# Mutating an antibody Fv against a DUF6966 domain-containing protein

Target, a DUF6966 domain-containing protein from Bacteroidota: MTELQDKLIEELQNLTDLLDKYDVKNWSLTFSKIQKMIDNGDKRGIDSLKNVRGGMGSFTDLVICQINGHRIMKNEEDYANTELIRLGNLVFNTADKLNREINKNSA

Starting Fv, with heavy (HC) and light (LC) chains each numbered sequentially: VH: EVKLLESGGGLVQPGGSQKLSCAASGFTLSEYFMSWVRQAPGKGLEWIGEIGYSGKYTNYTPSLKDKFIISRDNAKNTLYLQMSKVRSEDTALYYCARHNSANSEYWGQGTTLTVSS VL: DIVMTQAAFSNPVTLGTSASISCRSSKSLDAMFFGPLLYWYLQKPGQSPQLLIYQVSKRASGVPDRFSSSGSGTDFTLRISRVEAEDVGVYYCAQFSDGSFTFGGGTKLEIK

Folding the sequences together gives this model.
């Protein structure tokens, strides 16, 4: 069990907490499932994180806003999306580091 | 109106310990990450660290990791900074901040810690 | 971790003219998953820092449009058109990645 694994679990928790605050259910559920995989040592969780990053309709296209049907006030949108970017970056950067560490140990 | 008020500064002996407080009003503290930032006299801004919504997640500037403990009491809407083994270079103005907001940030006026020589 | 580097002083400027303040990161901020979280702050004498720019180029609430910012990779620039006396202070860039928030050393804007 690495320091990076613990860090990733906490970063996923922060991200799901933000998503839950604004009722972004589909992505909150997705990241909660990934968190459980990482917590159980299931390395497929890292692969799942890679899969949410690209393509149309992916996590990178997410905008938290009233127009998209989210529970948010207009004056909160700048904060929410800035924080989404920051917490997302932390998750994916830590996941990339953890993946590199796992690959070194298993090669 | 969002307000942040730091307290607990003053004169401290080298090697001593101190705990600073930040009283928040006008917003629910548990909904935001909070940070501590310090500024030594005549010097630049130095981020100390941040604490997540529940208080379980903390993250510090690596060189400061073993000196400071950030905590929060969400029921009291209050943020804390515990420091140990203080040295003269810890003399600074200590700010609490909600500074990762997009189009607006809130900073306290700071509380001064002076470490006697 | 990422080091943000700024010159300690800008070239002195005449009121009403333009100023530029540079910031360089030790590591490309383009490598971030969602692009750079690069900030600019102004600290006026005797005051707490105030946010000017977030996400490289977005102005914070109440910041005049004579402040602008651009950059990518490792190089970022804050530009102030039509400098006013109220613009005097120290300008800090900062980045917020990997849970590490890192300020530059600050650049003091001086008026001739």
């Amino acid at each position: 069990m690495t320091e990076l694994q613990d860090k990733l679990i906490e970063e996923l928790q922060n991200l799901t907490d933000l998503l839950d605050k604004y009722d972004v259910k589909n992505w909150s559920l997705t990241f909660s499932k990934i968190q459980k995989m990482i917590d159980n040592g299931d390395k497929r969780g890292i692969d799942s994180l890679k899969n949410v990053r690209g393509g149309m309709g992916s996590f990178t296209d997410l905008v938290i806003c009233q127009i998209n049907g989210h529970r948010i006030m207009k004056n909160e949108e700048d904060y929410a999306n800035t924080e989404l970017i920051r917490l997302g970056n932390l998750v994916f950067n830590t996941a990339d580091k953890l993946n590199r560490e796992i690959n070194k140990n298993s090669a | 109106e969002v307000k942040l008020l730091e307290s607990g500064g003053g004169l401290v002996q080298p090697g001593g310990s101190q705990k600073l407080s930040c009283a928040a009003s006008g917003f629910t503290l548990s909904e935001y990450f909070m940070s501590w930032v310090r500024q030594a006299p005549g010097k630049g801004l130095e981020w100390i660290g941040e604490i997540g919504y529940s208080g379980k997640y903390t993250n510090y500037t690596p060189s400061l990791k073993d000196k400071f403990i950030i905590s929060r009491d969400n029921a009291k809407n209050t943020l804390y900074l515990q420091m140990s083994k203080v040295r003269s270079e810890d003399t600074a103005l200590y700010y609490c901040a909600r500074h990762n907001s997009a189009n607006s940030e809130y900073w306290g006026q700071g509380t001064t810690l002076t470490v006697s020589s | 971790d990422i080091v943000m580097t700024q010159a300690a002083f800008s070239n002195p400027v005449t009121l009403g003219t333009s100023a530029s303040i540079s910031c360089r990161s030790s590591k490309s901020l383009d490598a971030m998953f969602f692009g750079p979280l690069l900030y600019w702050y102004l600290q006026k004498p005797g005051q707490s820092p105030q946010l000017l720019i977030y996400q490289v180029s977005k102005r914070a609430s109440g910041v005049p449009d004579r402040f602008s910012s651009s950059g990518s990779g490792t190089d970022f620039t804050l530009r102030i058109s039509r400098v006013e006396a109220e613009d005097v202070g120290v300008y800090y860039c900062a980045q917020f990645s990997d849970g590490s928030f890192t300020f530059g050393g600050g650049t003091k804007l001086e008026i001739k």

All structures and binding effects here are model predictions, and experiments might show otherwise.

## 1. LC Y54N

The framework mutation LC Y54N is predicted to weaken binding. LC Tyr54 grazes the target's Asp78 and Thr82, while the shorter asparagine reaches only Thr82. HC His99 gains a hydrogen bond to target Arg86, but HC Asn103 loses one to Asp78. The ring may help support this edge of the interface. The starting design remains the running best.

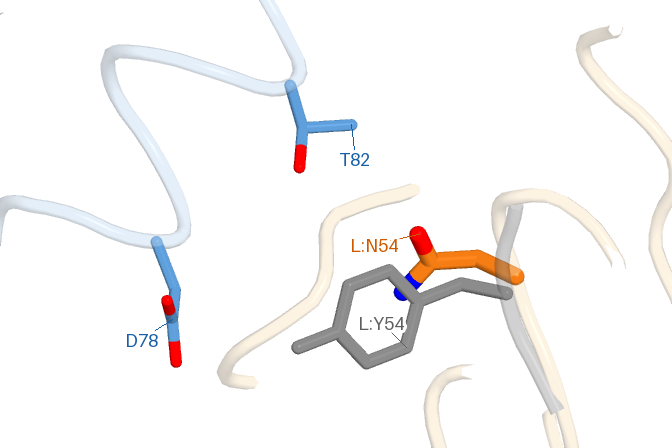
LC Y54N near Asp78 and Thr82, with the old side chain gray, the new one orange and target residues blue. Each close-up shows one of several predicted models, with close polar atoms joined by dashes; the text follows the consensus of the predictions, so the two can differ.

## 2. HC Y53R

HC Y53R, in CDR-H2, is predicted to be strongly deleterious. The tyrosine lies against target Asn14 and Asp17, whereas arginine only brushes Asp17, forming no salt bridge despite its opposite charge. Other contacts also go, including the salt bridge from HC Glu31 to target Lys21.

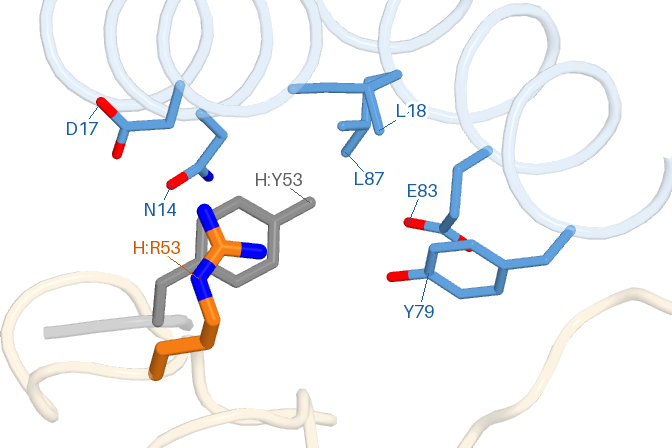
HC Y53R beside target Asn14 and Asp17.

## 3. LC L37T

Predicted binding is reduced by LC L37T in CDR-L1. Leucine rests against target Ile85 and Arg86; threonine makes only glancing contact with Ile85 and Asn89. Although LC Phe96 picks up target Leu90, the smaller, more polar residue probably covers this patch less well.

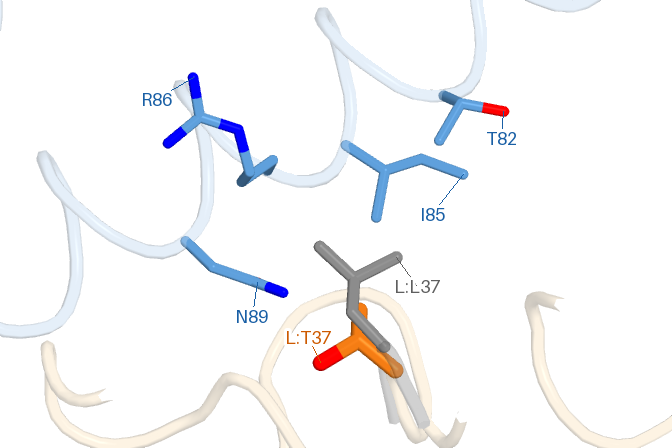
LC L37T near target Ile85, Arg86 and Asn89.

## 4. HC Y57K and HC N100Y

Combining HC Y57K in CDR-H2 with HC N100Y in CDR-H3 is predicted to weaken binding sharply. HC Tyr57 spans target Glu10, Glu11 and Asn14, but lysine retains only Glu10. HC Asn100 hydrogen-bonds to target Glu83, while its replacement finds no lasting partner. Either loss could be responsible.

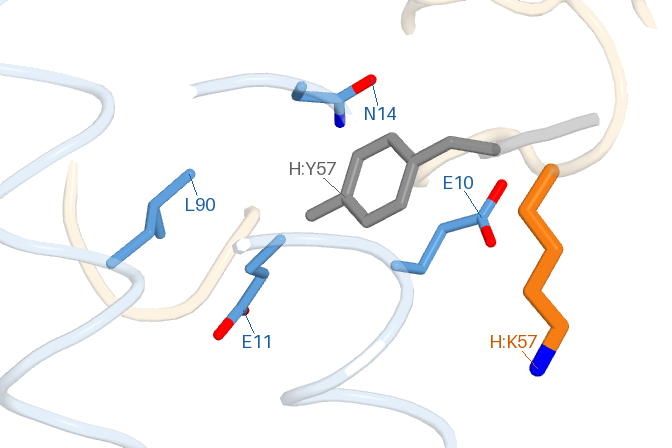
HC Y57K near target Glu10, Glu11 and Asn14.

## 5. HC Y53Q

HC Y53Q is predicted to be very harmful. Glutamine could in principle hydrogen-bond to target Asn14 or Asp17, but it lacks the flat ring that lies against them. The variant cannot be placed reliably on the target, so its contacts are unknown.

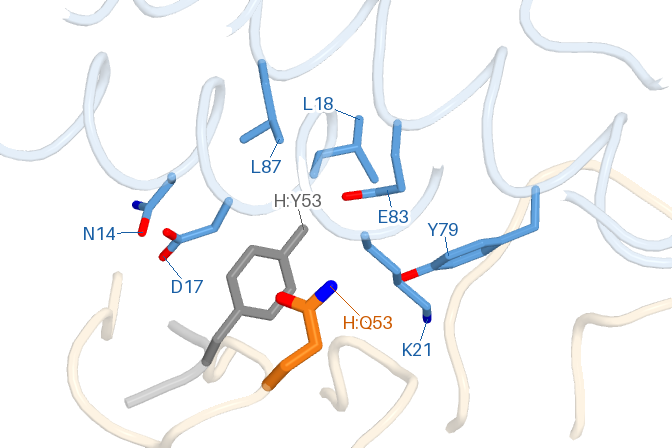
HC Y53Q with target Asn14, Asp17 and Leu18.

## 6. HC K56Y

With HC K56Y in CDR-H2, predicted binding is greatly reduced. The lysine sits against target Glu10, and the tyrosine variant has no dependable binding geometry. Losing a positive charge near an acidic residue may matter, as may the added bulk.

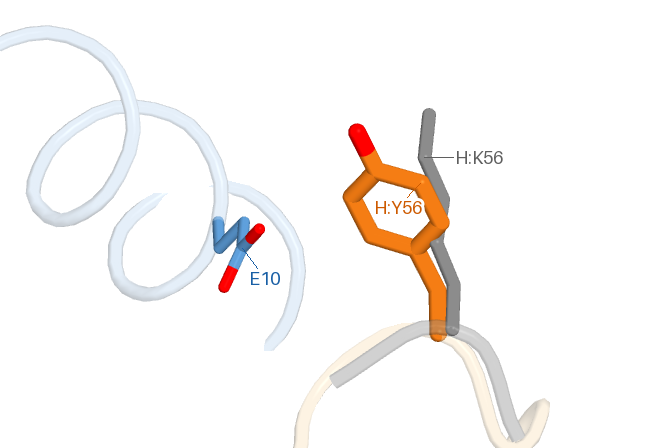
HC K56Y next to target Glu10.

## 7. HC E50L

The CDR-H2 mutation HC E50L is predicted to be highly deleterious. Glutamate forms a salt bridge with target Arg86, which leucine cannot do. The modelled complex becomes uncertain, consistent with this charge pair anchoring the interface.

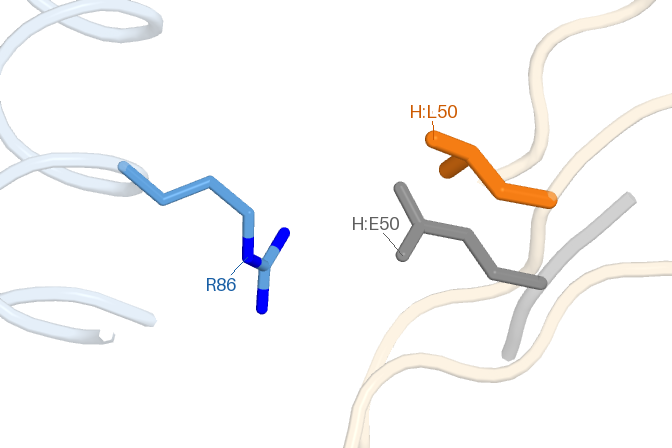
HC E50L next to target Arg86.

## 8. HC N100P and LC D98Y

HC N100P together with LC D98Y, in CDR-L3, is predicted to be harmful. Proline gives up the hydrogen bond to target Glu83. LC Asp98 lightly touches target Asn93 and Lys97, while the uncharged tyrosine reaches only Asn93. Neighboring residues gain contacts, apparently without compensating, and the two mutations' effects cannot be separated.

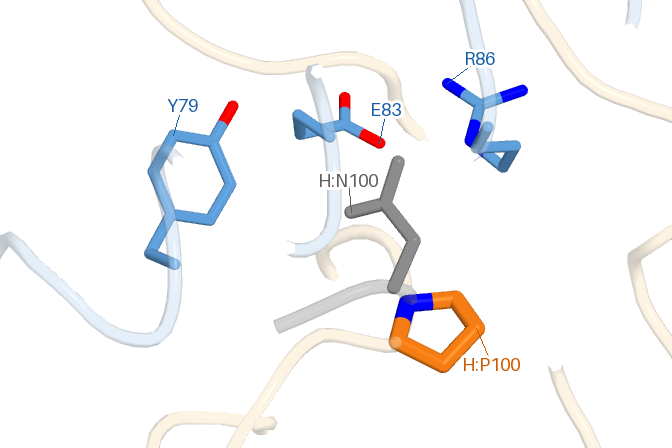
HC N100P near target Tyr79, Glu83 and Arg86.

## 9. HC Y53V

HC Y53V is predicted to weaken binding severely, and the variant's placement is unreliable. Valine is probably too short to cover target Asn14 and Asp17. Charged, polar and aliphatic replacements have all fared poorly, suggesting that tyrosine's shape matters here.

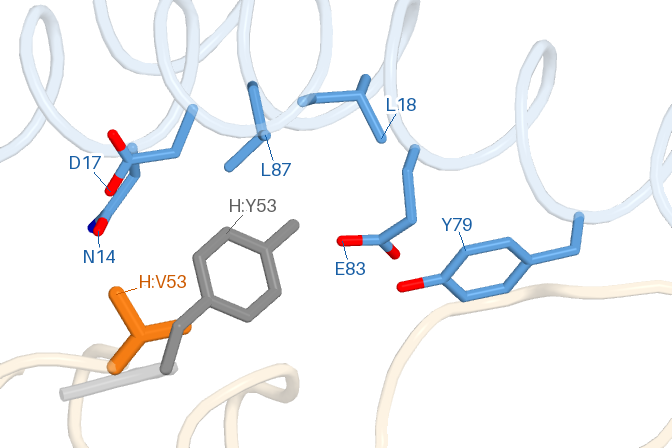
HC Y53V with target Asn14, Asp17 and Leu87.

## 10. LC F33P

LC F33P, in CDR-L1, is predicted to be beneficial. Phenylalanine contacts target Arg53, Thr60 and Phe92, with a backbone hydrogen bond to Asn89. Proline instead settles against Asn89, Phe92 and Asn93. LC Phe34 takes over the Arg53 contact, and the LC Gly35 backbone bonds to Asn89. Proline's rigidity may favor this loop arrangement. The variant becomes the running best.

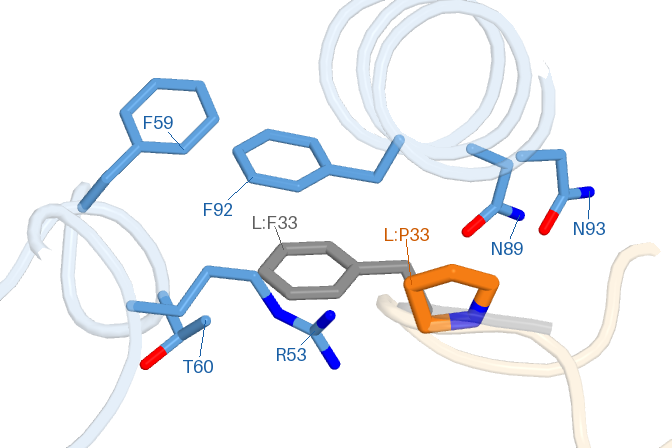
LC F33P near target Asn89, Phe92 and Asn93.

## 11. HC F33M

In CDR-H1, HC F33M is predicted to be deleterious. Methionine preserves the contacts with target Asn14 and Leu87 but loses Arg86, and the HC Glu31 salt bridge to Lys21 gives way to a backbone hydrogen bond. An aromatic face probably suits the arginine better than a flexible chain does.

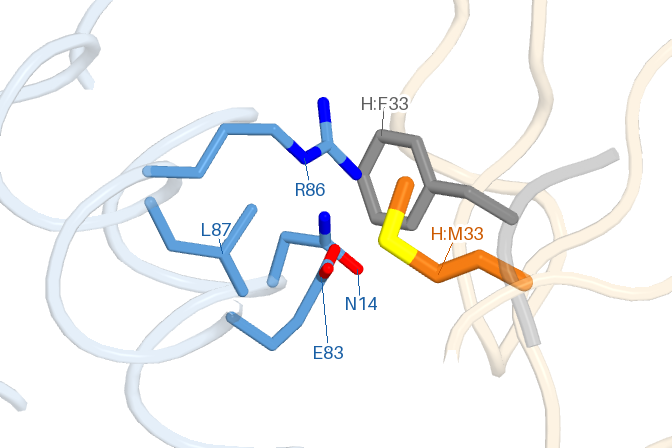
HC F33M among target Asn14, Arg86 and Leu87.

## 12. HC Y53R

Repeated with LC Pro33 present, HC Y53R is again predicted to be very harmful. Arginine loses target Asn14 and only skims Asp17. As before, HC Glu31 loses its salt bridge to Lys21 and HC Phe33 leaves Arg86. A new salt bridge from HC Lys65 to target Glu3 does not make up for this.

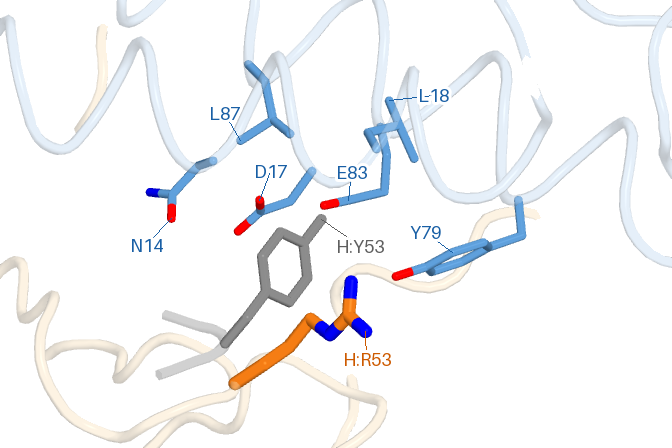
HC Y53R near target Asn14, Asp17 and Glu83.

## 13. LC F34Y

Predicted binding is reduced by the CDR-L1 mutation LC F34Y. Phenylalanine nestles among target Arg53, Phe59, Thr60, Ile85, Gly88, Asn89 and Phe92. Tyrosine keeps only Thr60 and Ile85, and the backbone hydrogen bonds from LC residues 34 and 35 to Asn89 disappear. The added hydroxyl seems to fit poorly in this largely nonpolar pocket.

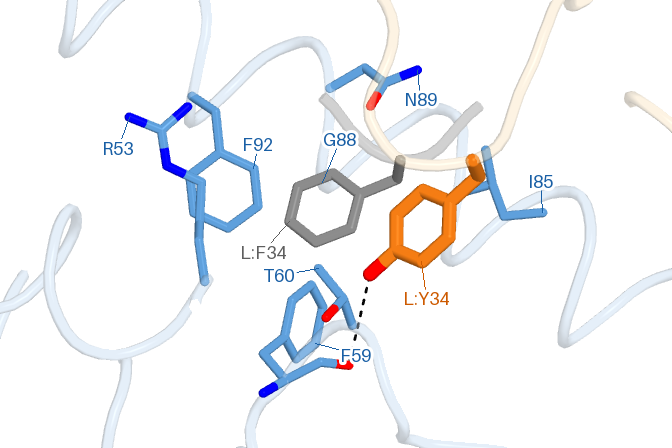
LC F34Y beside target Phe59, Thr60, Ile85 and Phe92.

## 14. LC P36I

LC P36I, also in CDR-L1, is predicted to strengthen binding. Neither residue makes sustained contact with the target, although LC Asp98 gains a hydrogen bond to target Asn93. The effect is presumably indirect, perhaps through loop shape. This variant is the new running best.

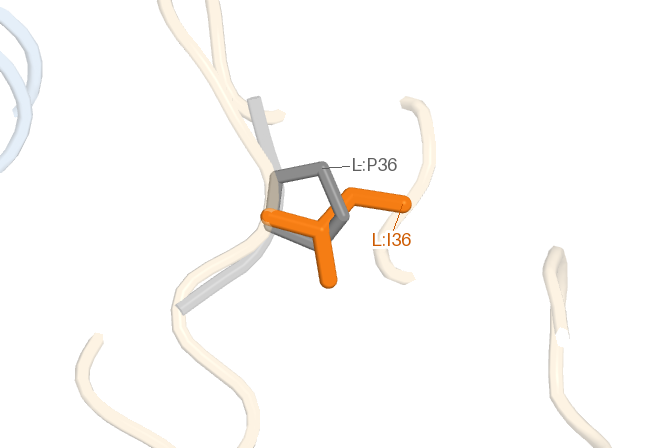
LC P36I, with no target residue close enough to be drawn.

## 15. LC F34L

LC F34L is predicted to be roughly neutral. Leucine keeps most of the pocket, including target Phe59, Ile85 and Phe92, and the backbone hydrogen bond to Asn89. It loses side-chain contact with Arg53 and Asn89. The pocket appears to need nonpolar bulk more than an aromatic ring. The running best retains LC Phe34.

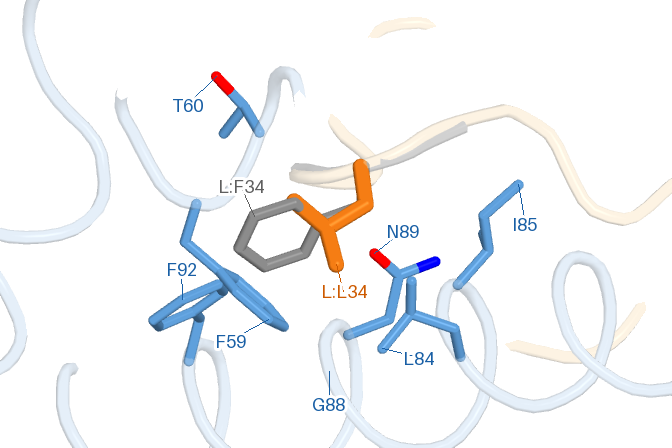
LC F34L among target Phe59, Ile85, Gly88 and Phe92.

## 16. HC L29F and HC A102G

Pairing HC L29F in CDR-H1 with HC A102G in CDR-H3 is predicted to be helpful. HC residue 29 has no stable target contact before or after, and the light touch of HC residue 102 shifts from target Tyr79 and Thr82 to Asp78 and Thr82. HC Glu31 gains packing against Lys21 and a backbone hydrogen bond to Tyr79, while HC Tyr53 reaches Leu87. The loops may seat better, though neither mutation can be credited alone. Both enter the running best.

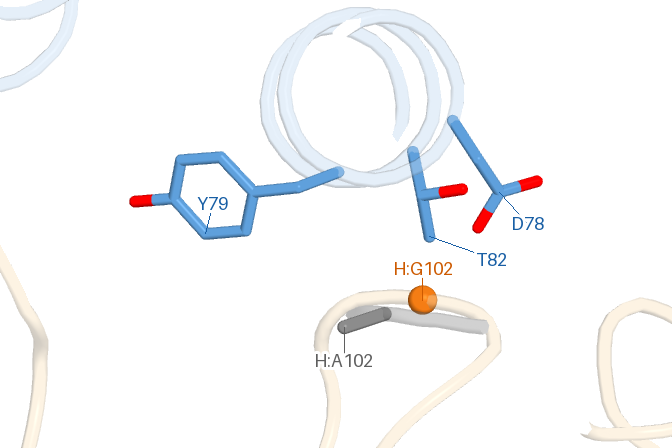
HC A102G near target Asp78, Tyr79 and Thr82.

## 17. HC F33D and LC Q55I

Predicted binding is greatly reduced when HC F33D is combined with LC Q55I in CDR-L2. Aspartate forms a salt bridge with target Arg86 but gives up the ring's packing against Asn14, Arg86 and Leu87. Isoleucine touches target Thr82 but cannot keep glutamine's hydrogen bond. Both trades may contribute.

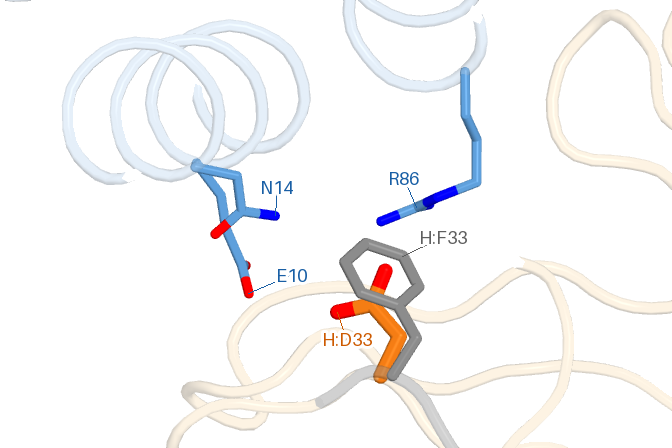
HC F33D near target Glu10, Asn14 and Arg86, with the old binder laid onto the new pose.

## What the predictions favor

The best design overall is variant 16, carrying LC F33P, LC P36I, HC L29F and HC A102G. Its interface is modelled with confidence, and its predicted binding is much improved over the start.

Final sequence: VH: EVKLLESGGGLVQPGGSQKLSCAASGFTFSEYFMSWVRQAPGKGLEWIGEIGYSGKYTNYTPSLKDKFIISRDNAKNTLYLQMSKVRSEDTALYYCARHNSGNSEYWGQGTTLTVSS VL: DIVMTQAAFSNPVTLGTSASISCRSSKSLDAMPFGILLYWYLQKPGQSPQLLIYQVSKRASGVPDRFSSSGSGTDFTLRISRVEAEDVGVYYCAQFSDGSFTFGGGTKLEIK

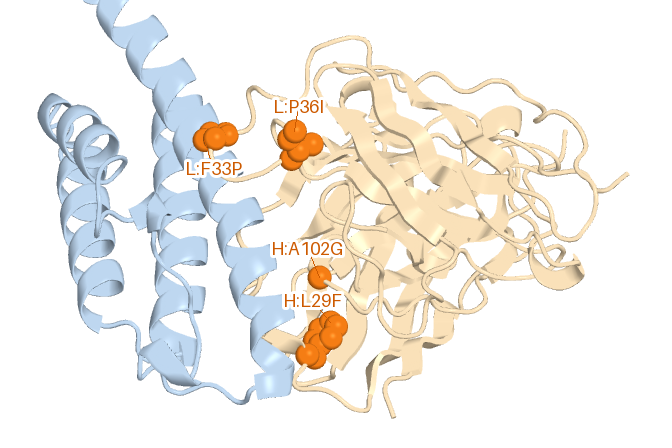
The final complex, with the target pale blue, the binder pale orange and side chains that differ from the start as orange spheres.

On this mostly helical surface, the predictions favor aromatic residues at HC 33 and HC 53, covering target Asn14, Asp17, Arg86 and Leu87, and an acidic partner for Arg86 at HC 50. Lysine is preferred to tyrosine at HC 56. The pocket around target Phe59, Ile85 and Phe92 takes phenylalanine or leucine at LC 34, with leucine beside it at LC 37 and backbone hydrogen bonds to Asn89. LC Tyr54 is worth keeping near target Asp78. HC Tyr57, HC Asn100, LC Gln55 and LC Asp98 also appear worth keeping, though each was changed only in a pair.

The predicted gains come from loop residues beside the main contacts, probably by adjusting how those contacts sit. The changes to avoid are adding a hydroxyl in the nonpolar pocket, shortening side chains that cover the helices, and exchanging a well-packed ring for a charge simply because the target offers the opposite one.